The target was a carbonic anhydrase from Pseudonocardia, an enzyme of the family that interconverts carbon dioxide and bicarbonate.

Target sequence: MSLHDVLSRRPNPAGVVRNLSASPMERLAVVTCMDARIDVFGMLGLRIGDAHVIRNAGGTVTSDVIRSLAISQRKLGTRDVIVVTHTTCGMLSFTDDEFIAELADSTGQPPTWRPGTFTDPAQHVRHGMVQVRTSPFLRDDGEVRGFVFDLQTGAVDEVQELDEVAPATEATNGAAPG

The starting design was a 66-residue minibinder: RRLLELTPAEAAFTFGVLDPKHEARPRHTRRRRAYIRMLYRLLIRYFRRTGQRAEYELARRQLREL

The two are predicted to dock like this:
């Protein structure tokens, strides 16, 4: 199948988009993986116009993601950020060093950037949440939430962010054994 | 009463994100500074527990200067 064949299948655009604002209705930006199996709108129950959607390899919060989020928040009115990655992501199947070596071997030079591979999807999302929450260029009054999408089951499981203390109800009476 | 403990990977990543490559200090809001202080407290506890004295002292200094 050629690119020509792909483009020839394009349906007529719906008229729905001409009634939508450039500013997302939910004041939301989603950062997630570019994996072709992920339907971002279906995964999150979103409609066209509800959110900005930013995708890359691994759903990684890079400097370019921060750039996009800053514009999204400052010029287009978004406030909240969701970071999502998924199970069985291709970025789990190799390491940064392996990929850098592969590129250097084939081209004669290493890249100036790291690929951003990871071994634990929840931890990867948590790292992204830390980067969003520590950036001075982004809002501090919005929510920053993280999720792992399970490609096998369709479950969307929330990632617990870093917190210093256990909830008060757990902290009051328990000396744990050992 | 239990405090959250960072894993080694979380500590390495978080400390790297907070590392000021230059002396320039971003202008943070009060709310963001509170979050960053919480991260430093987690790091300080981790580095004390693991015996990483150089990182412990550096994180303590960075927290004081925040």
């Amino acid at each position: 199948m050629s690119l020509h064949d792909v483009l020839s299948r394009r349906p007529n655009p719906a008229g729905v988009v001409r009634n939508l604002s450039a500013s997302p209705m939910e004041r939301l930006a989603v950062v997630t993986c570019m994996d072709a199996r992920i339907d971002v709108f279906g995964m999150l129950g979103l409609r066209i116009g509800d959110a900005h959607v930013i995708r890359n390899a691994g759903g990684t919060v890079t400097s370019d993601v921060i750039r996009s989020l800053a514009i999204s928040q400052r010029k287009l009115g978004t406030r909240d950020v969701i970071v999502v990655t998924h199970t069985t992501c291709g970025m789990l199947s190799f390491t940064d060093d392996e990929f850098i070596a592969e590129l250097a071997d084939s081209t004669g030079q290493p890249p100036t950037w790291r690929p951003g591979t990871f071994t634990d999807p929840a931890q990867h999302v948590r790292h992204g949440m830390v980067q969003v929450r520590t950036s001075p260029f982004l809002r501090d009054d919005g929510e920053v939430r993280g999720f792992v999408f399970d490609l096998q089951t369709g479950a969307v499981d929330e990632v617990q962010e870093l917190d210093e203390v256990a909830p008060a109800t757990e902290a009051t009476n328990g000396a744990a054994p050992g | 009463r239990r405090l959250l403990e960072l894993t080694p990977a979380e500590a390495a990543f978080t400390f790297g994100v907070l590392d000021p490559k230059h002396e320039a200090r971003p202008r943070h809001t009060r709310r963001r500074r509170a979050y960053i202080r919480m991260l430093y407290r987690l790091l300080i506890r981790y580095f004390r527990r693991t015996g990483q004295r150089a990182e412990y002292e550096l994180a303590r200094r960075q927290l004081r200067e925040l």

The site comprised a target helix running from Q123 to T134, the following loop through D141, and an extended, acidic stretch from E161 to T169. Every residue numbered above 66 here is the target's, and the rest are the binder's. All structures and changes in binding were computed rather than measured. Each mutant was built on, and compared with, the best design so far, called the reference.

## R1Y and H28V

Binder R1 had no steady contact, while H28 lay against target P136. The predicted outcome of R1Y with H28V was a loss of affinity. Y1 settled on V165, A166 and P167, but V28 let go of P136, suggesting that new packing at the terminus could not make up for uncovering the proline.

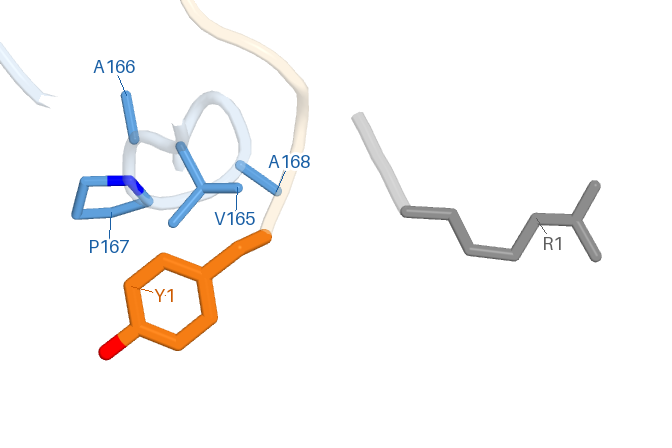
R1Y near target V165, A166 and P167, with the old binder overlaid on the new pose, the old side chain gray, the new one orange and target residues blue. In every panel, a dashed line is a polar contact in that particular model; only those that persist from model to model count as bonds in the text.

## R31K and R41Y

In the binder's second helix, R31 packed against D140 and R41 formed a salt bridge with E164. The modelled affinity of the R31K, R41Y mutant came out far behind the reference. It could not be placed reliably on the target. Tyrosine cannot replace a salt bridge, a plausible cause, though either mutation could have contributed.

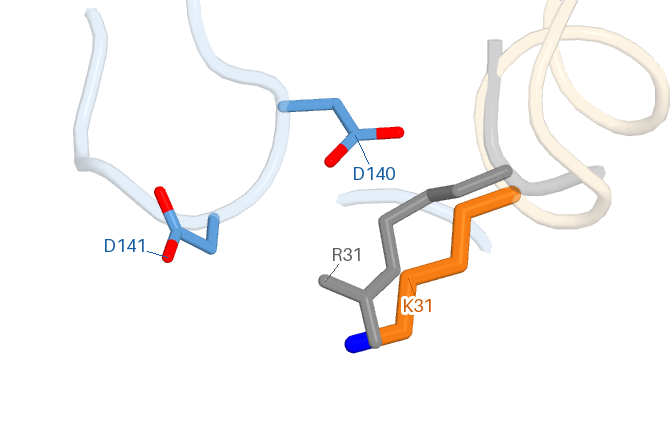
R31K beside target D140 and D141.

## A9V and E10F

In the first helix, A9 grazed Q123 and H127, and E10 paired with R126. The computed effect of A9V with E10F was detrimental. V9 stayed peripheral, F10 found no steady partner, and the pose shifted. The binder's N-terminal tail lost its backbone hydrogen bonds, R2 to A166 and L4 to E164. Removing the acid probably released an anchor.

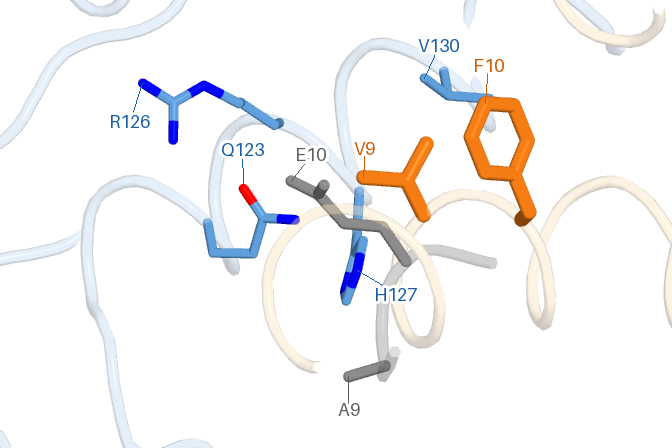
E10F and A9V near target Q123, R126 and H127, with the old binder overlaid on the new pose.

## A9D, M38K and L39N

A9 skimmed the target helix, M38 rested on D163 and E164, and L39 brushed V130, T134 and L162. With A9D, M38K and L39N, predicted binding was much weaker than the reference's. K38 gained a salt bridge to D163, but D9 added nothing, N39 lost contact and the tail's backbone bonds broke. This face of the second helix may need to stay nonpolar.

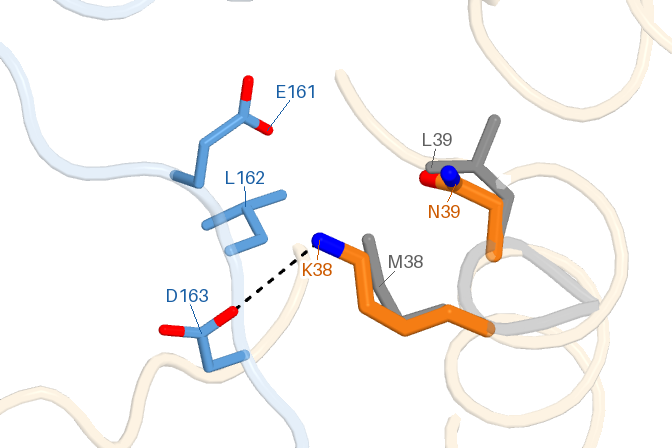
M38K and L39N near target E161, L162 and D163, with the old binder overlaid on the new pose.

## L3E and E10Q

L3E altered a leucine at the fringe of E164 and V165, and E10Q neutralized the partner of R126. The modelled hold on the target was looser. E3 remained marginal, Q10 lay against Q123, and the tail lost its backbone bonds. Since glutamine nearly matches glutamate in shape, the missing charge was a likely cause.

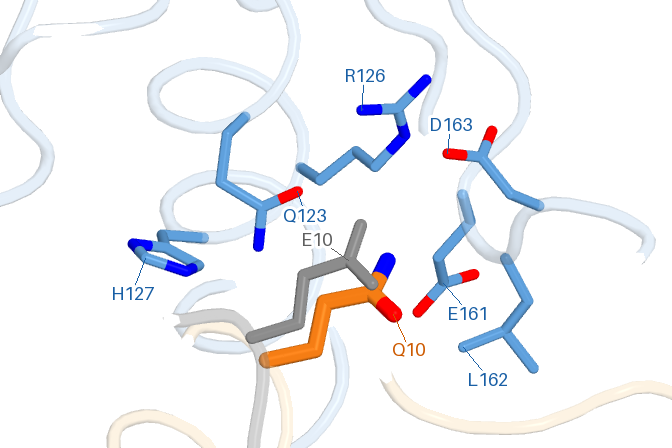
E10Q near target Q123, R126 and H127.

## E10D and K21H

E10D shortened the acid facing R126, while K21H replaced a lysine with no steady contact. The prediction was a gain of affinity, and this mutant became the reference. D10 kept the salt bridge and added a hydrogen bond to H127, whereas H21 stayed unengaged. The shorter acid probably fitted better, although it was not tested alone.

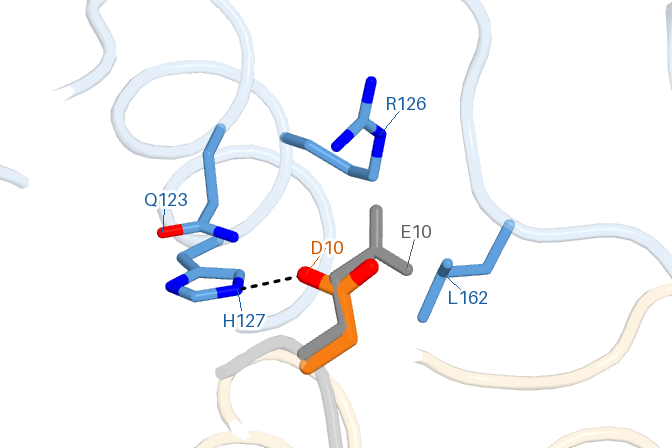
E10D near target R126 and H127.

## L4E and F13N

L4 packed against L162, D163 and A166 and bonded to the E164 backbone; F13 covered H127, V130 and Q131. The computed affinity of the L4E, F13N mutant came out about even, so the reference stood. E4 only grazed D163, and N13 retained just H127. New contacts elsewhere, including binder V17 on V130, may have compensated.

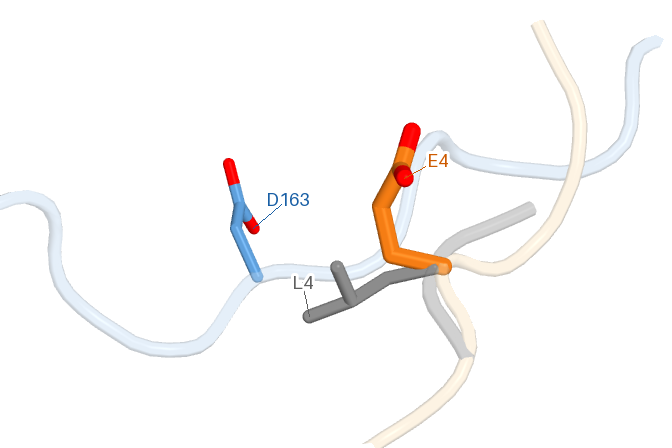
L4E beside target D163, with the old binder overlaid on the new pose.

## D19S, H28F and L63K

Of the residues changed by D19S, H28F and L63K, only H28 steadily touched the target, at P136. The predicted effect on affinity was beneficial, and all three were carried forward. F28 stayed on P136, S19 and K63 remained free, and binder H21 and R31 gained hydrogen bonds to the backbone of T134 and D140, respectively. Phenyl rings stack well on proline, making F28 a plausible but unproven source.

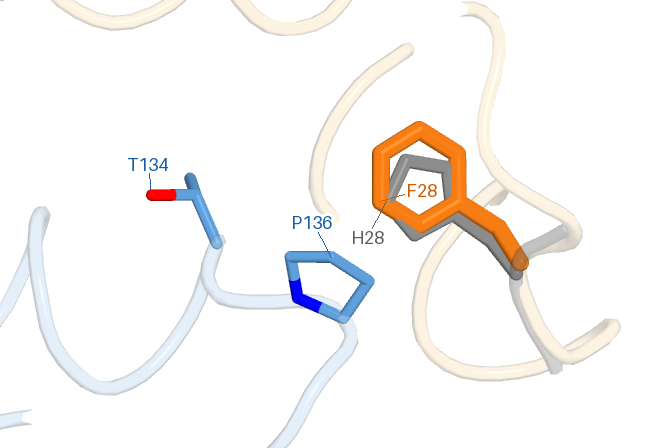
H28F near target T134 and P136.

## A9V and P26K

A9 sat at the edge of Q123 and H127, and binder P26 leaned on target P136. With A9V and P26K, modelled binding was weaker than the reference's. Neither new side chain held a contact, and R2 lost its bond to A166. Lost proline packing was a likely cause, though A9V, present in an earlier loss too, could not be excluded.

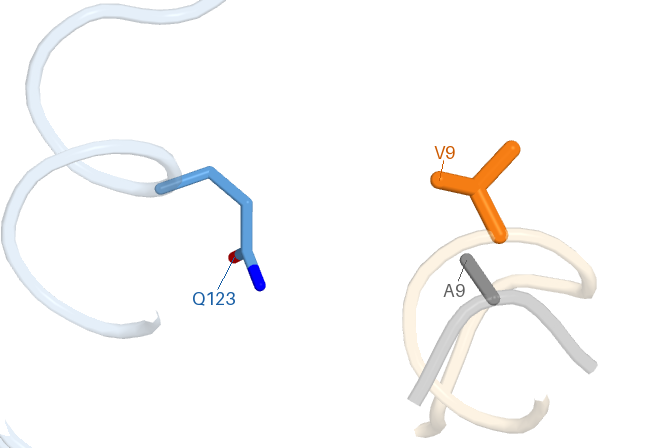
A9V beside target Q123.

## L6I, D10L and F13V

L6 touched L162, D10 engaged R126 and H127, and F13 lay along the target helix. After L6I, D10L and F13V, the predicted hold was far looser. I6 lost contact, V13 reached only H127, and the tail's backbone bonds went. L10 packed against R126, H127 and L162, but nonpolar contact apparently could not replace the charge pair.

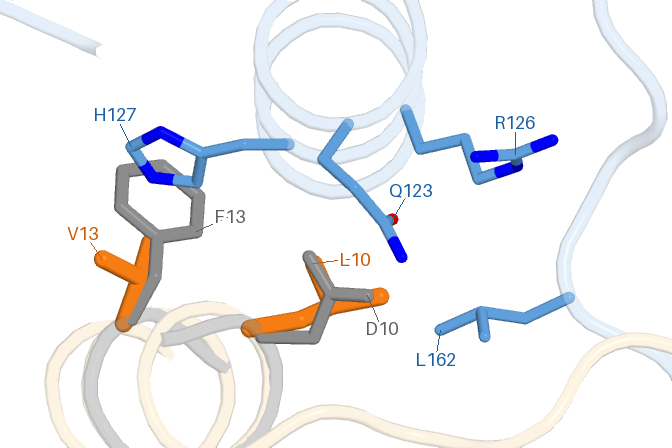
D10L and F13V near target R126, H127 and L162, with the old binder overlaid on the new pose.

## R32W and R45K

Binder R32 hydrogen-bonded to the backbone of R133, S135, L138 and R139, while R45 scarcely reached E164. For R32W with R45K, the computed outcome was a large loss of affinity. K45 gained a salt bridge to E164, but W32 engaged only D140 and the tail's backbone bonds broke. Tryptophan presumably could not mimic the way arginine donates hydrogen bonds to surrounding carbonyls.

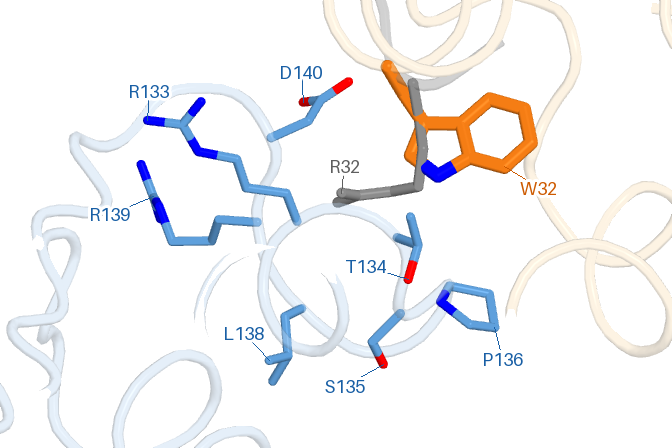
R32W against the target segment from R133 to D140.

## L4K and M38E

L4 and M38 both lay on the acidic stretch, around D163 and E164. The predicted affinity of the L4K, M38E mutant fell behind the reference. K4 merely brushed L162, and E38, though touching V165, sat close to the negative D163. Since L4 had been replaced before without net cost, repulsion at position 38 seemed the likelier explanation.

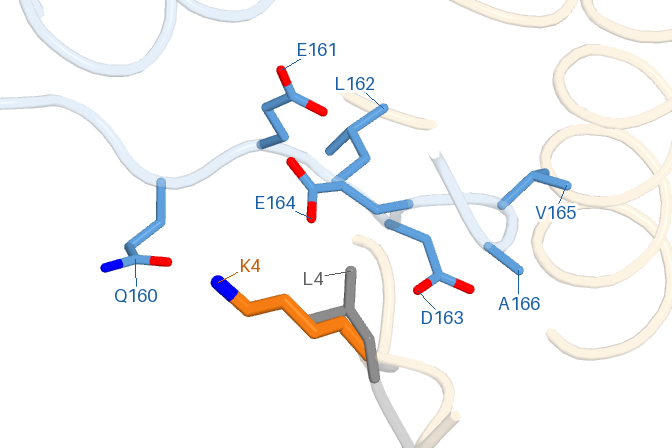
L4K along the target stretch from Q160 to A166.

## L3G, R32E and L42K

L3 lightly touched E164 and A166, R32 held the target loop's backbone, and L42 rested on E164. The expected effect of L3G, R32E and L42K on affinity was severely detrimental. No dependable pose emerged, so new contacts could not be read. A carboxylate at position 32 would probably repel the carbonyls that arginine had bonded.

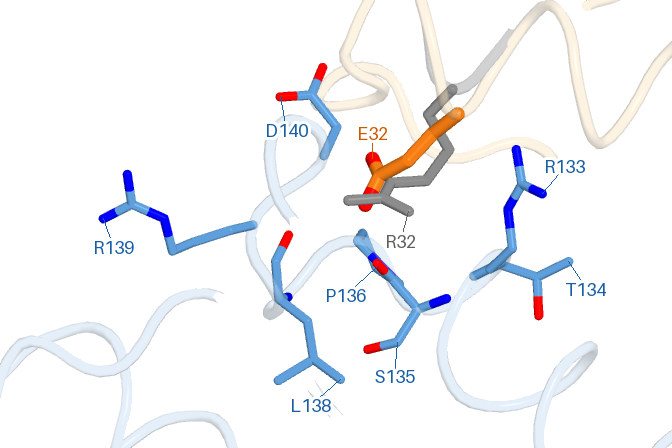
R32E near the target segment from R133 to D140, with the mutant overlaid on the earlier design's pose.

## R32P and Y35M

R32P replaced the same loop-binding arginine, and Y35M a ring lying on R133 and T134. Computed binding was far weaker than the reference's, and the binder's placement was again uncertain. Proline offers no hydrogen-bond donor and may also have distorted the second helix; the share due to Y35M remained unknown.

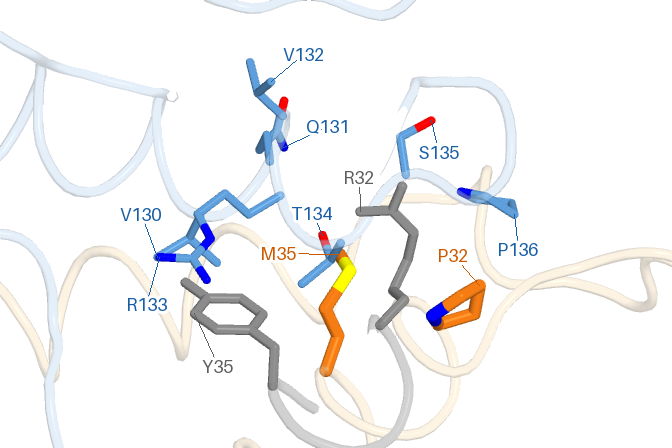
R32P and Y35M near target V130 to P136, with the mutant overlaid on the earlier design's pose.

## L3I and F13G

L3I changed a marginal neighbor of E164 and A166, and F13G removed the ring covering H127, V130 and Q131. The modelled hold was about the same, and neither mutation was kept. G13 hardly reached H127, but binder A9 now met Q123 and V17 met V130. As with F13N, neighbors seemed able to stand in for the ring.

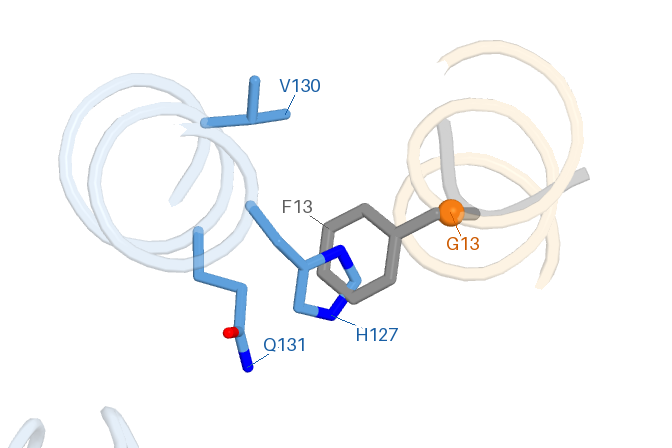
F13G near target H127, V130 and Q131.

## P20A and P26Y

Binder P20 had no steady partner, and P26 touched P136. P20A with P26Y brought a predicted gain of affinity and became the reference. Y26 spanned both P136 and F137, A20 stayed out of contact, and binder L18 came onto T134. The broader aromatic surface probably helped, though removing a proline from the first helix may have too.

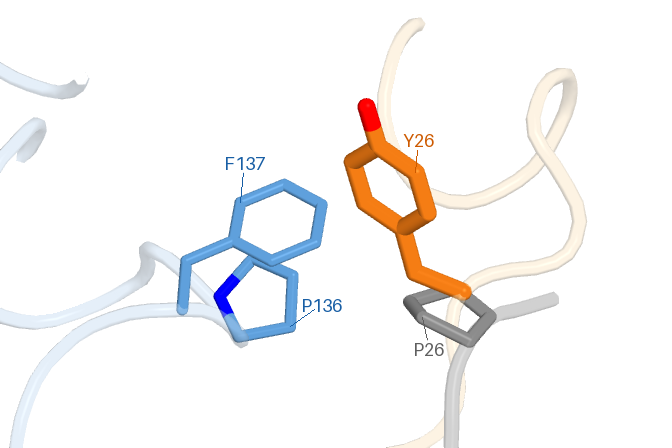
P26Y beside target P136 and F137.

## L3K, F28V and R32W

L3 now lay on E164, with F28 on P136 and R32 bonded to the loop backbone. The computed affinity of the L3K, F28V, R32W mutant came out far behind the reference. K3 and V28 lost contact. W32 packed against R133, D140 and V144, but of the arginine's hydrogen bonds kept only that to R139. Bulk again appeared a poor substitute for the network.

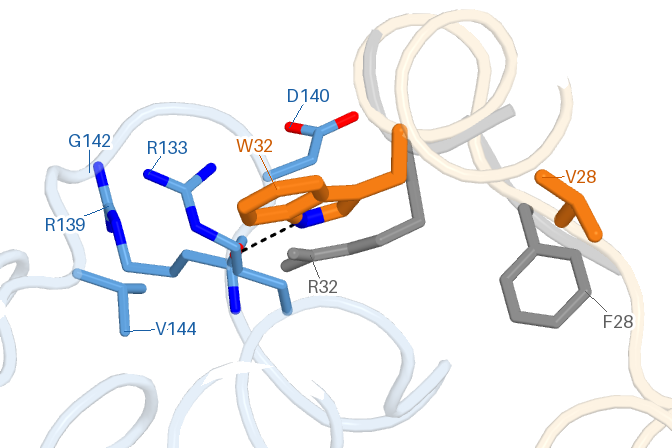
R32W and F28V with target R133, R139, D140 and V144, with the old binder overlaid on the new pose.

## Y26P and L42R

Y26P restored proline in place of the ring on P136 and F137, and L42R replaced a leucine skirting L162 to E164. The predicted effect on affinity was detrimental. R42 bonded to the L162 backbone, but P26 did not reach F137 and the tail's backbone bonds were lost. This fitted a benefit from tyrosine at 26, without isolating it.

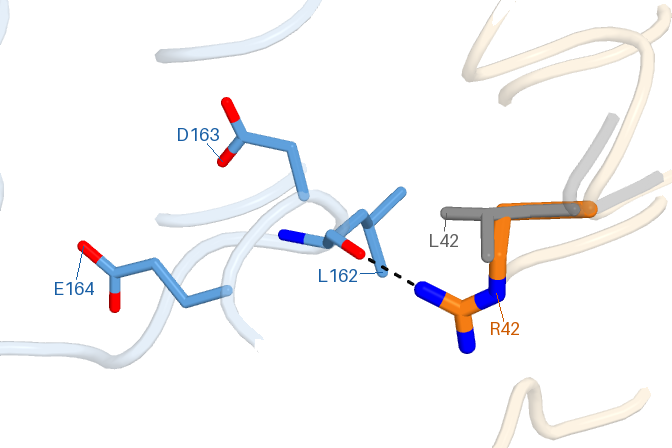
L42R near target L162, D163 and E164.

## The best design and what the target wanted

The best design carried E10D, D19S, P20A, K21H, P26Y, H28F and L63K: RRLLELTPADAAFTFGVLSAHHEARYRFTRRRRAYIRMLYRLLIRYFRRTGQRAEYELARRQKREL

It was predicted to bind far better than the start, with a confidently modelled interface.

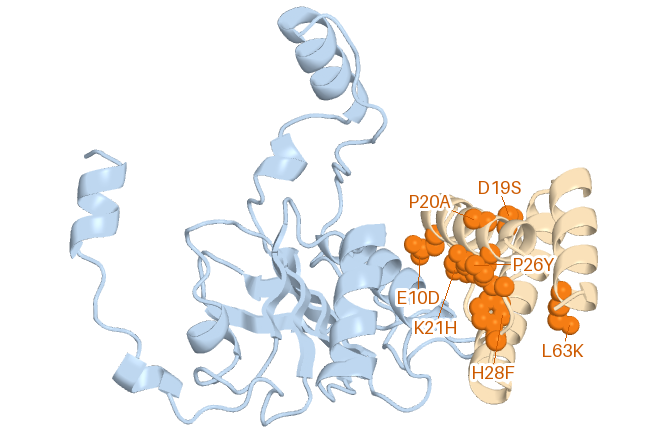
The whole final complex, with the target pale blue, the binder pale orange and side chains that differ from the start as orange spheres.

The predictions favored arginine at binder position 32, bonding to the target backbone between R133 and R139; every mutant lacking it fared far worse, although each carried other mutations. They also favored an acid at 10, preferably aspartate, facing R126 and H127, and aromatic rings at 26 and 28 over the P136 and F137 patch. Along the acidic stretch, the best design kept the tail's backbone pairing, nonpolar M38 and L39, and R41 opposite E164, while Y35 covered R133 and T134.

The predictions disfavored neutral residues at 10, valine at 28, lysine at 26, either charge at 38 and positive charge at 42, all judged in combination with other mutations. Position 13 was forgiving despite its packing, and an added salt bridge did not rescue mutants that gave up established backbone hydrogen bonds.